# Swapping side chains on a nanobody against a Roadblock/LC7 protein

The target is a Roadblock/LC7 family protein from Methanococcales.

Target sequence: MGNRDLSNLIKRAYLQSLKGEREGDREEEVEAIRETIKSAKKIVVATNNEKKFKVIKNIISEICDAEIKMIDLDTKVADLSRMPAIAKGLIALDVEDADLYIARGRLGVPGSGSMLVIMDSKGRILTASLSESSAIHKESLERRIEKEVKDALRRVGL

Starting nanobody, numbered sequentially along the chain: QVQLQESGGGLVQAGGSLRLSCAASGSISSIGWMGWYRQAPGKQRELVAHSLSSGKIYYADSVKGRFTISRDNAKNTVYLQMNSLKPEDTAVYYCNADIGRGGPNYRSYWGQGTQVTVSS

The two are predicted to dock like this:
Amino acid sequence: MGNRDLSNLIKRAYLQSLKGEREGDREEEVEAIRETIKSAKKIVVATNNEKKFKVIKNIISEICDAEIKMIDLDTKVADLSRMPAIAKGLIALDVEDADLYIARGRLGVPGSGSMLVIMDSKGRILTASLSESSAIHKESLERRIEKEVKDALRRVGL
Amino acid sequence: QVQLQESGGGLVQAGGSLRLSCAASGSISSIGWMGWYRQAPGKQRELVAHSLSSGKIYYADSVKGRFTISRDNAKNTVYLQMNSLKPEDTAVYYCNADIGRGGPNYRSYWGQGTQVTVSS
């Protein structure tokens, strides 16, 4: 059981939007996202690349006391999809039970750069971050992933 | 039901020190995450430092080496020792604590904030 019922908060926000009454995000909605992330007990990272996994784990371990494991399935087939980063997260959601799923991959069409996404147990996107294509900006993979994870967390006040 | 009370803020010259305290009171169950945020005028609230129930500690890059967070679990209190203060540290500092982790009443609580002003 979560601290706030995130589904009910989302439903209220949708109803406000349909009525033309929504004036942007509310602080309690962002707080609910932070609580969901901080209270996680099990987190799955949708990569079988140990270098990527270690970077993500080290940063996430600073935010919560969760068991963080790497998926033991090659998610490379997601590269054939329209949105590979999201597809990797959905693959992990399909095969693992966890409180959070963290995925990284191409944002969209080849050349569009990369996306890191954090999903909850229902596959709802809590936060995400983007990086430019490595073809036009040079940074090590580890540094790019570090920035992506920190940026995704910073976007929700973590 | 649960209240967080900050203290220790004030006006200090650059290079000086302040010690902030945040005491939790009320129906206190297990405390997990405790930490400090700050918000300067016109800026977003940012995480400064936190302590996990595991004992793991985090500091924002802007305060590493100058600020020290500590907890007294017997008193349900978290402290922020701020040394070598700079004008850029001027902000309202907020205590944040997660109470009831693992239970049905888990929730994140905030203090009212305490002003820290660092003059040049």
């Amino acid at each position: 059981m979560g601290n706030r019922d995130l589904s009910n908060l989302i439903k209220r926000a949708y109803l406000q939007s349909l009525k033309g009454e929504r004036e942007g995000d509310r602080e309690e909605e962002v707080e609910a996202i932070r609580e969901t992330i901080k209270s996680a007990k099990k987190i799955v990272v949708a990569t079988n690349n140990e270098k990527k996994f270690k970077v993500i784990k080290n940063i996430i371990s600073e935010i919560c006391d969760a068991e963080i494991k790497m998926i033991d399935l090659d998610t490379k087939v997601a590269d054939l999809s329209r949105m590979p980063a999201i597809a990797k997260g959905l693959i992990a959601l399909d095969v693992e039970d966890a409180d959070l799923y963290i995925a990284r991959g191409r944002l969209g069409v080849p050349g569009s750069g990369s996306m890191l996404v954090i999903m909850d147990s229902k596959g709802r996107i809590l936060t995400a971050s983007l990086s430019e294509s490595s073809a036009i900006h040079k940074e090590s993979l580890e540094r790019r992933i570090e920035k992506e994870v920190k940026d995704a967390l910073r976007r929700v006040g973590l | 039901q649960v209240q967080l009370q900050e203290s220790g803020g004030g006006l200090v010259q650059a290079g000086g020190s302040l010690r902030l305290s945040c005491a939790a009171s009320g129906s206190i169950s297990s405390i997990g995450w405790m930490g400090w945020y700050r918000q300067a005028p016109g800026k977003q609230r940012e995480l400064v430092a936190h302590s996990l129930s595991s004992g793991k500690i985090y500091y924002a890059d802007s305060v590493k080496g100058r600020f020290t967070i500590s907890r007294d679990n017997a008193k349900n209190t978290v402290y922020l020792q701020m040394n070598s203060l700079k004008p850029e540290d001027t902000a309202v500092y907020y205590c944040n604590a997660d109470i009831g982790r693992g239970g049905p009443n888990y929730r994140s609580y905030w203090g009212q904030g305490t002003q820290v002003t660092v003059s040049s």

Everything said here about structures and binding comes from computed predictions, not measurements.

Step 1. The first swap is L52I, in the nanobody's CDR2 loop, where leucine rests against the target's I63, C64 and D65. The variant comes out ahead in the prediction and becomes the parent, the design that further swaps build on and are compared with. Isoleucine keeps the same neighbors, while the binder's S53 gains a backbone hydrogen bond to target D65 and its N96 loses a hydrogen bond to target K38. The different branching may seat the loop more comfortably.

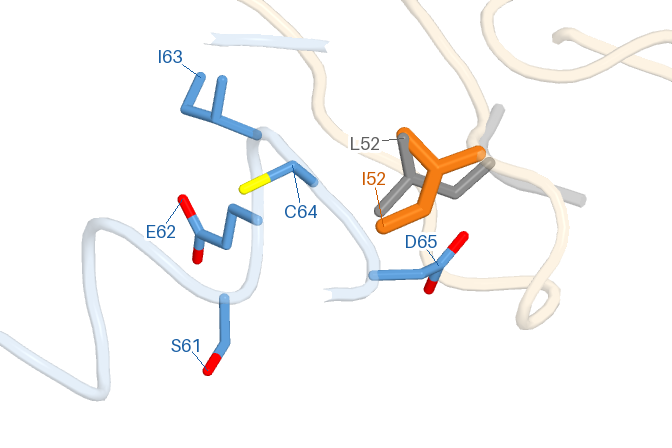
L52I beside target residues S61 to D65, with the old side chain in gray, the new one in orange and the target's residues in blue. These views use one predicted model apiece and draw its polar contacts as dashes; the text counts only contacts that most of the models share.

Step 2. R101I+G102F changes two neighbors in CDR3, where the arginine grazes the target's K38, A40 and D65 and the glycine grazes its K41. The pair is predicted to diminish binding sharply. No reliable pose emerges. Two greasy side chains may suit this charged patch poorly, though the blame cannot be divided between them.

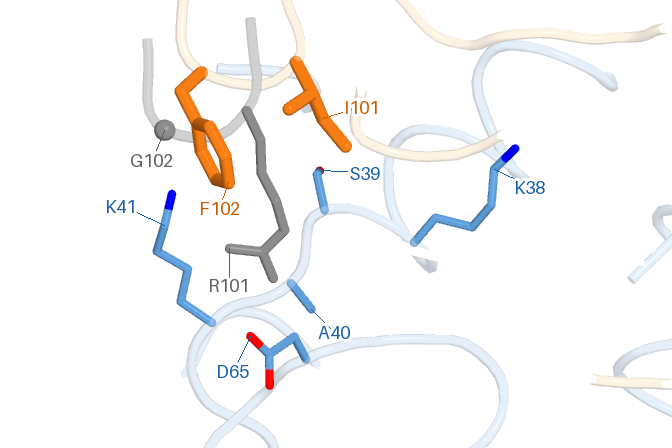
R101I+G102F with target residues K38, S39, A40, K41 and D65.

Step 3. D98N removes the charge from a CDR3 aspartate that forms a salt bridge with target K38. This one comes out behind in the prediction. Asparagine hydrogen-bonds to target E35 and K38, and the binder's N96 regains its bond to that lysine, while its Y106 leaves target N3. Neutral hydrogen bonds apparently do not make up for a lost charge pair.

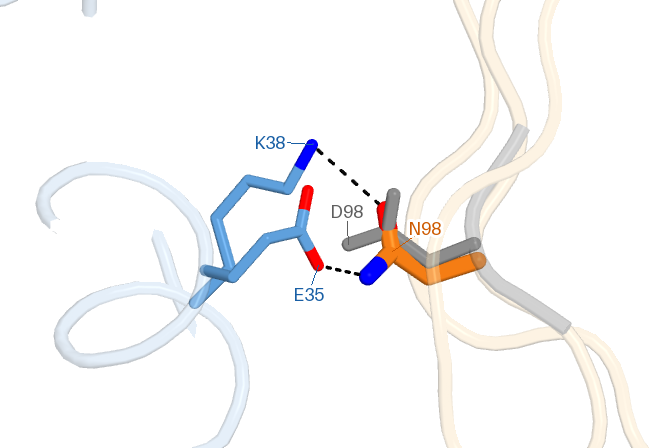
D98N with target residues E35 and K38.

Step 4. G102T adds a side chain at the CDR3 glycine that lightly brushes target K41. The prediction puts it far behind the parent, and the complex cannot be modelled with confidence. Threonine branches right next to the backbone, so it may hinder a bend that the loop needs here.

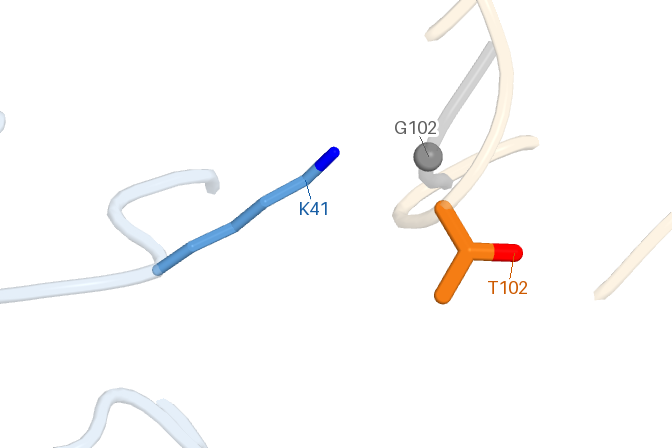
G102T with target residue K41.

Step 5. S54K+R107H alters two loops. In CDR2, S54 hydrogen-bonds to target D65 through both backbone and side chain, while in CDR3, R107 lies near the like charge of target R4. Predicted binding is greatly diminished. With no trustworthy pose and two swaps at once, the cause is unclear, but any relief from separating the arginines seems to be outweighed.

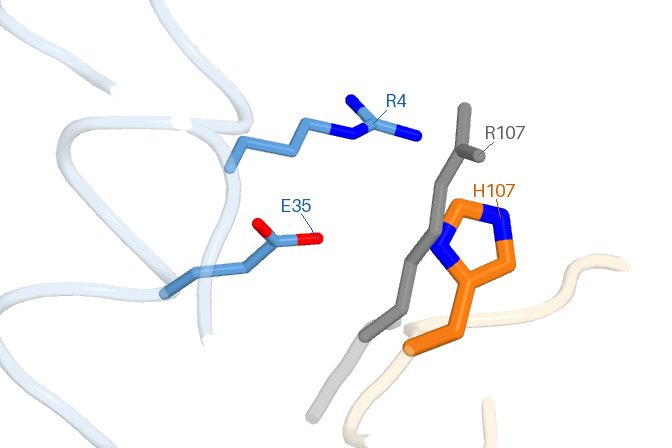
R107H with target residues R4 and E35.

Step 6. Y106S shrinks a CDR3 tyrosine that lies against the target's N3, E35 and S39. The variant falls far behind in the prediction, with no dependable placement on the target. Serine keeps a hydroxyl but lacks the ring, which probably supplies a broad surface for the target's helix to rest on.

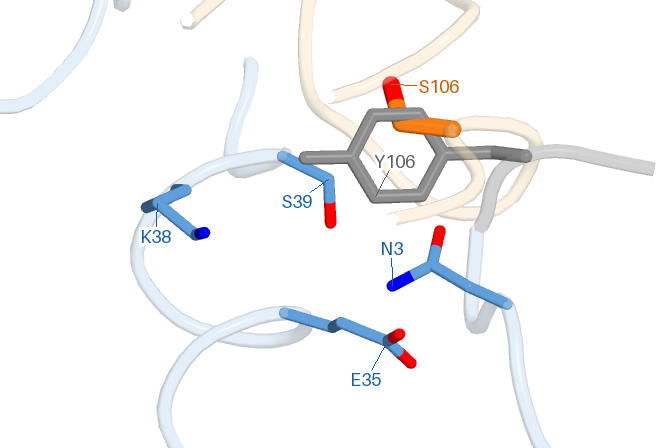
Y106S laid onto the parent's pose, with target residues N3, E35, K38 and S39.

Step 7. G32Y+Y58K replaces a CDR1 glycine that has no lasting target contact and a CDR2 tyrosine that only skims target E62. Together the swaps are predicted to boost binding, and both join the parent. Y32 hydrogen-bonds to the target backbone at K38 and D65 and leans on D65, while K58 lies along target E62 and forms a salt bridge with it. The binder's W33 and K56 gain bonds to the target backbone, and K56 pairs with target D65, although some nearby packing and a salt bridge from binder R45 to target E27 disappear. Filling an empty spot and matching a charge could each help, and this step does not separate them.

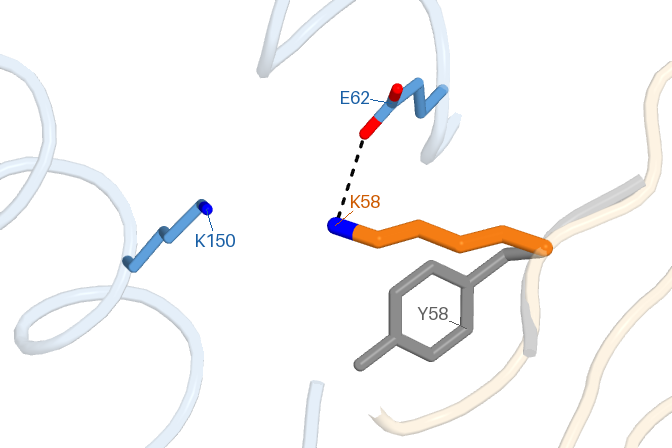
Y58K with target residues E62 and K150.

Step 8. R107M puts an uncharged side chain in place of the CDR3 arginine, which now makes only glancing contact with target E35. It comes out far behind in the prediction. Methionine settles against target M1, the binder's S108 loses its hydrogen bond to target E31, and its R45 regains target E27. The arginine's charge may be useful near the acidic E31 and E35, though its sparse contacts hardly explain so large a drop.

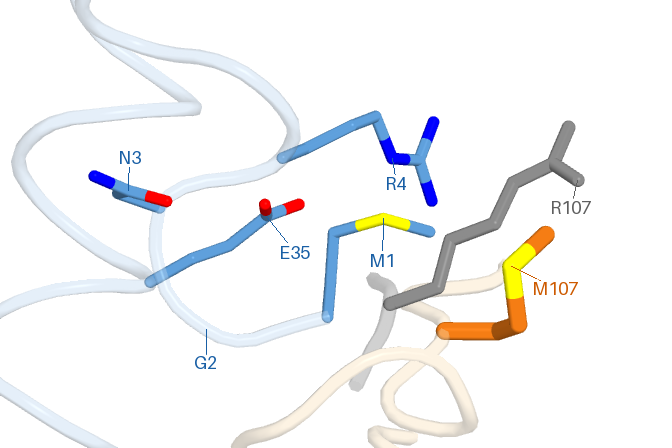
R107M with target residues M1, G2, N3, R4 and E35.

Step 9. K56Y replaces a CDR2 lysine that hydrogen-bonds to the target backbone at S61 and C64, rests on S61 and forms a salt bridge with D65. The swap is predicted to diminish binding severely, and the pose becomes uncertain. Lysine's charged tip can serve backbone oxygens and a carboxylate together, a job that tyrosine probably cannot take over.

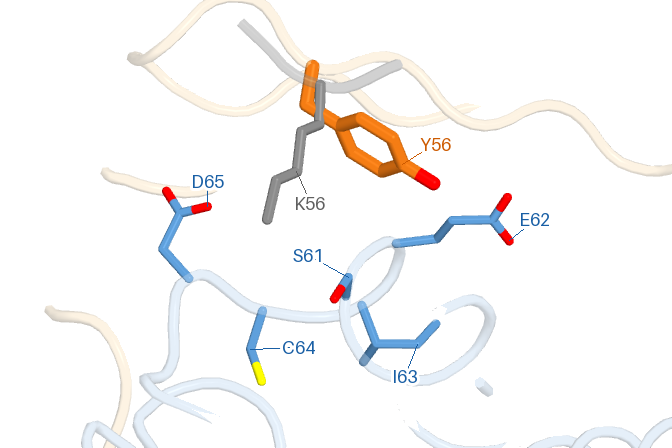
K56Y laid onto the parent's pose, with target residues S61 to D65.

Step 10. P104L+S108A changes two CDR3 residues. The proline just reaches target N3, whereas the serine nestles against target E31 and E35, bonding to the first through its hydroxyl and the second through its backbone. In the prediction, the pair lands far behind. No convincing pose is found, and either the missing hydroxyl or a loop loosened by the loss of proline could be responsible.

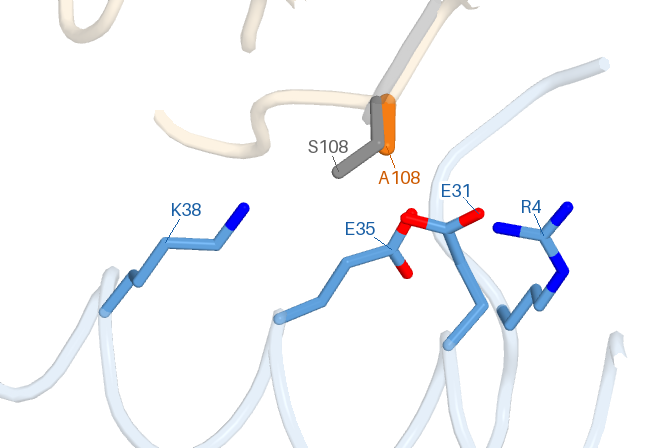
S108A laid onto the parent's pose, with target residues R4, E31, E35 and K38.

Step 11. Y32L+R101Y replaces two residues that hydrogen-bond to the target backbone: Y32 in CDR1 at K38 and D65, and R101 in CDR3 at A40 and D65. Both press on target D65, and the arginine also on K41. The variant comes out behind in the prediction. L32 makes no stable contact, Y101 keeps only the packing against target K41, and the binder's K56 loses its salt bridge. Some packing returns elsewhere, but probably too little to offset the lost polar bonds.

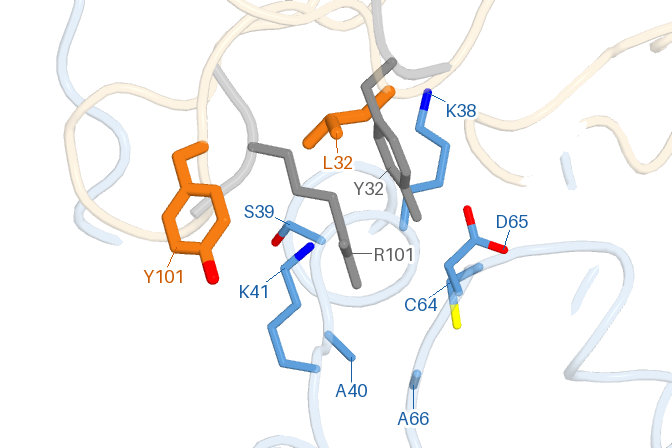
Y32L+R101Y with target residues K38 to K41 and C64 to A66.

Step 12. R107Q tries a neutral, polar side chain in place of the CDR3 arginine that skims target E35. Binding is predicted to diminish steeply. Glutamine makes only faint contact with target G2 and N3, which does little to explain the result. All three replacements at this position give up a full positive charge, hinting that the charge matters.

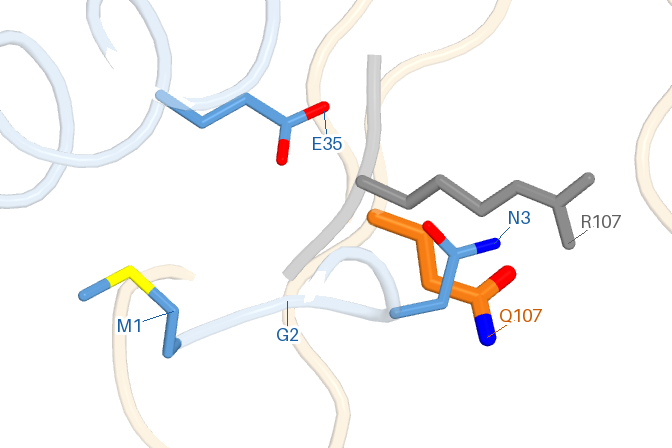
R107Q with target residues M1, G2, N3 and E35.

Step 13. R101N+G103D shortens the CDR3 arginine that engages target A40, K41 and D65, and puts an acid at a glycine with no regular partner. The prediction leaves this pair far behind the parent. N101 has no lasting contact, D103 scarcely reaches target K41, and the binder's Y32 and W33 lose their bonds to the target backbone. Lost reach or a reshaped loop may be disturbing the neighboring CDR1.

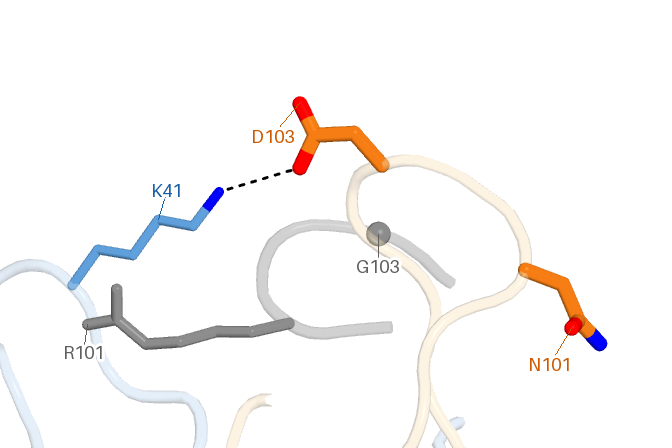
R101N+G103D with target residue K41, the parent laid onto the variant's pose.

Step 14. N105H changes a CDR3 asparagine that has no consistent contact with the target. It comes out behind in the prediction. Histidine merely brushes target G2, and the contacts offer no clear reason for the decline.

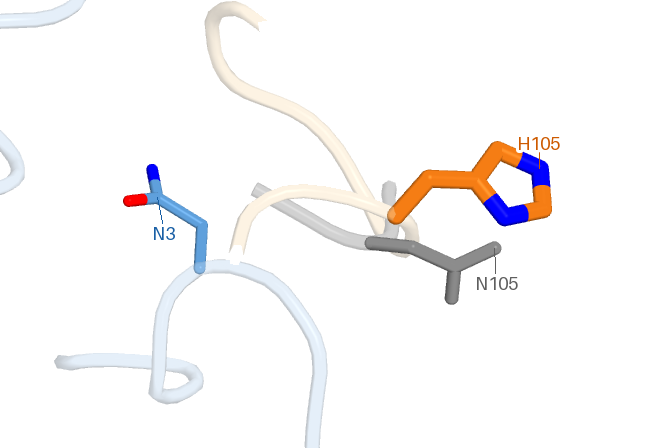
N105H with target residue N3.

Step 15. Y32E puts an acid in place of the CDR1 tyrosine that leans on target D65 and bonds to the backbone there and at K38. Predicted binding is much diminished. Glutamate finds no steady partner, and the binder's R101 stops packing against target K41, although its R45 regains target E27. This single swap suggests that the tyrosine matters in its own right, and a negative charge may also be unwelcome near D65.

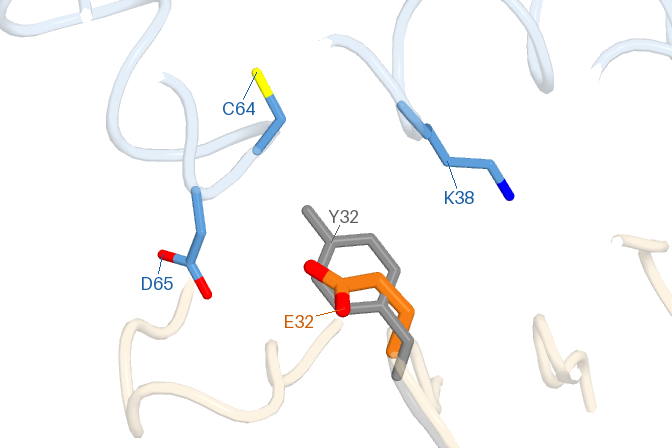
Y32E with target residues K38, C64 and D65.

Step 16. G102N returns to the CDR3 glycine that grazes target K41. The variant comes out ahead in the prediction and becomes the parent. Asparagine also only grazes that lysine, but the binder's Y106 now rests on target K38 and its R45 forms the salt bridge with target E27. The benefit may be indirect: asparagine tolerates many of the backbone bends that glycine does and threonine resists, so it could steady the loop.

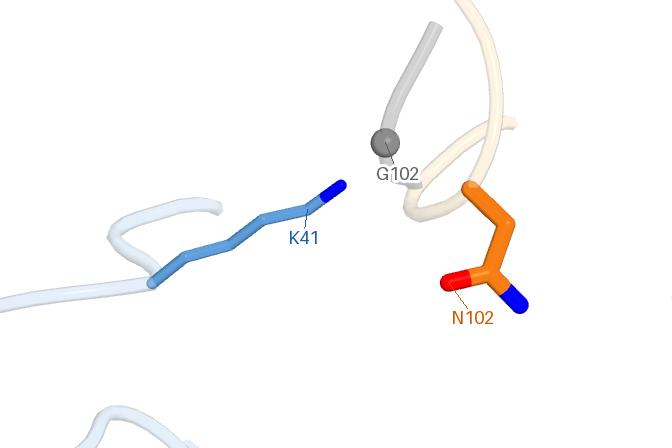
G102N with target residue K41.

Step 17. I52G removes the CDR2 side chain that sits against target I63 and C64. The prediction places it far behind. Glycine holds no contact, the pose shifts, and the binder's Y32 loses both bonds to the target backbone while its W33 leaves target K38. A hydrophobic side chain here probably helps position the surrounding interface.

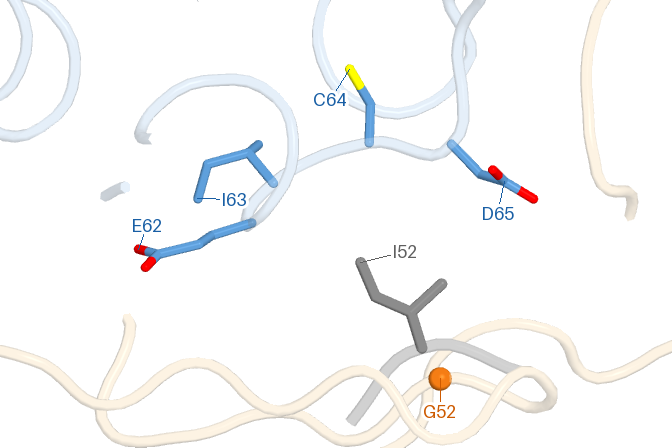
I52G with target residues E62, I63, C64 and D65.

Step 18. S54D replaces the CDR2 serine that hydrogen-bonds to target D65. The swap is predicted to diminish binding greatly. The new aspartate presses against D65, and the binder's K56 loses its salt bridge to that residue and its bond to the backbone of target S61. Repulsion between the two acids is the likely cause.

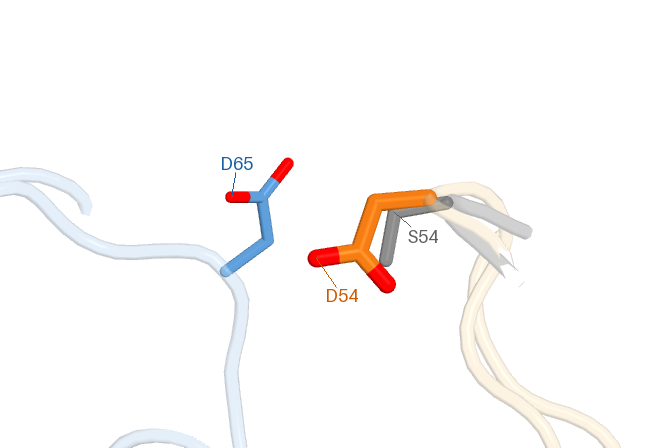
S54D with target residue D65.

The best design overall is the parent from step 16, carrying G32Y+L52I+Y58K+G102N. It comes out far ahead of the starting nanobody in the prediction, with a confidently modelled interface.

Final sequence: QVQLQESGGGLVQAGGSLRLSCAASGSISSIYWMGWYRQAPGKQRELVAHSISSGKIKYADSVKGRFTISRDNAKNTVYLQMNSLKPEDTAVYYCNADIGRNGPNYRSYWGQGTQVTVSS

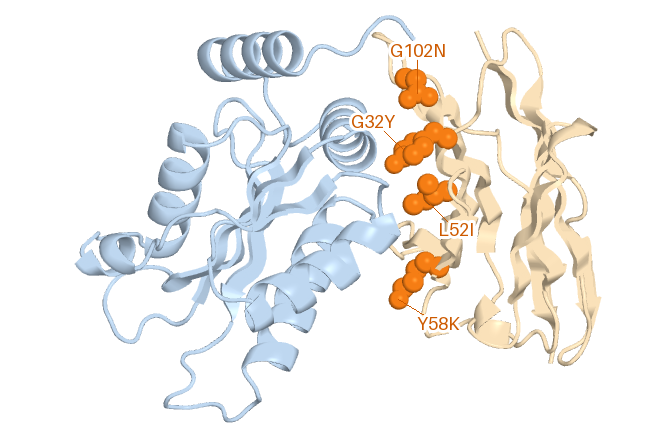
The whole final complex, with the target in pale blue, the binder in pale orange and the side chains that differ from the start as orange spheres.

The predictions favor a binder that meets the target's S61 to D65 stretch with positive charges, hydrogen-bond donors and a hydrophobic support. In CDR2, that means lysine at 56 for target D65, a small donor such as serine at 54, and isoleucine at 52. Lysine at 58, facing target E62, is favored together with tyrosine at 32, which reaches the target backbone at both K38 and D65. Acids at binder positions 32 and 54 are best avoided.

Along the target's E31 to K41 stretch, the predictions favor a CDR3 with aspartate at 98 to pair with target K38, arginine at 101 to reach the target backbone, and tyrosine at 106 to cover the helix. Serine at 108 bonds to target E31, although it, like R101, is only ever changed alongside another residue. Positions with little contact count too: the models prefer asparagine at 102 and 105 and arginine at 107, and they disfavor threonine at 102 and every tested swap that takes the charge from 107.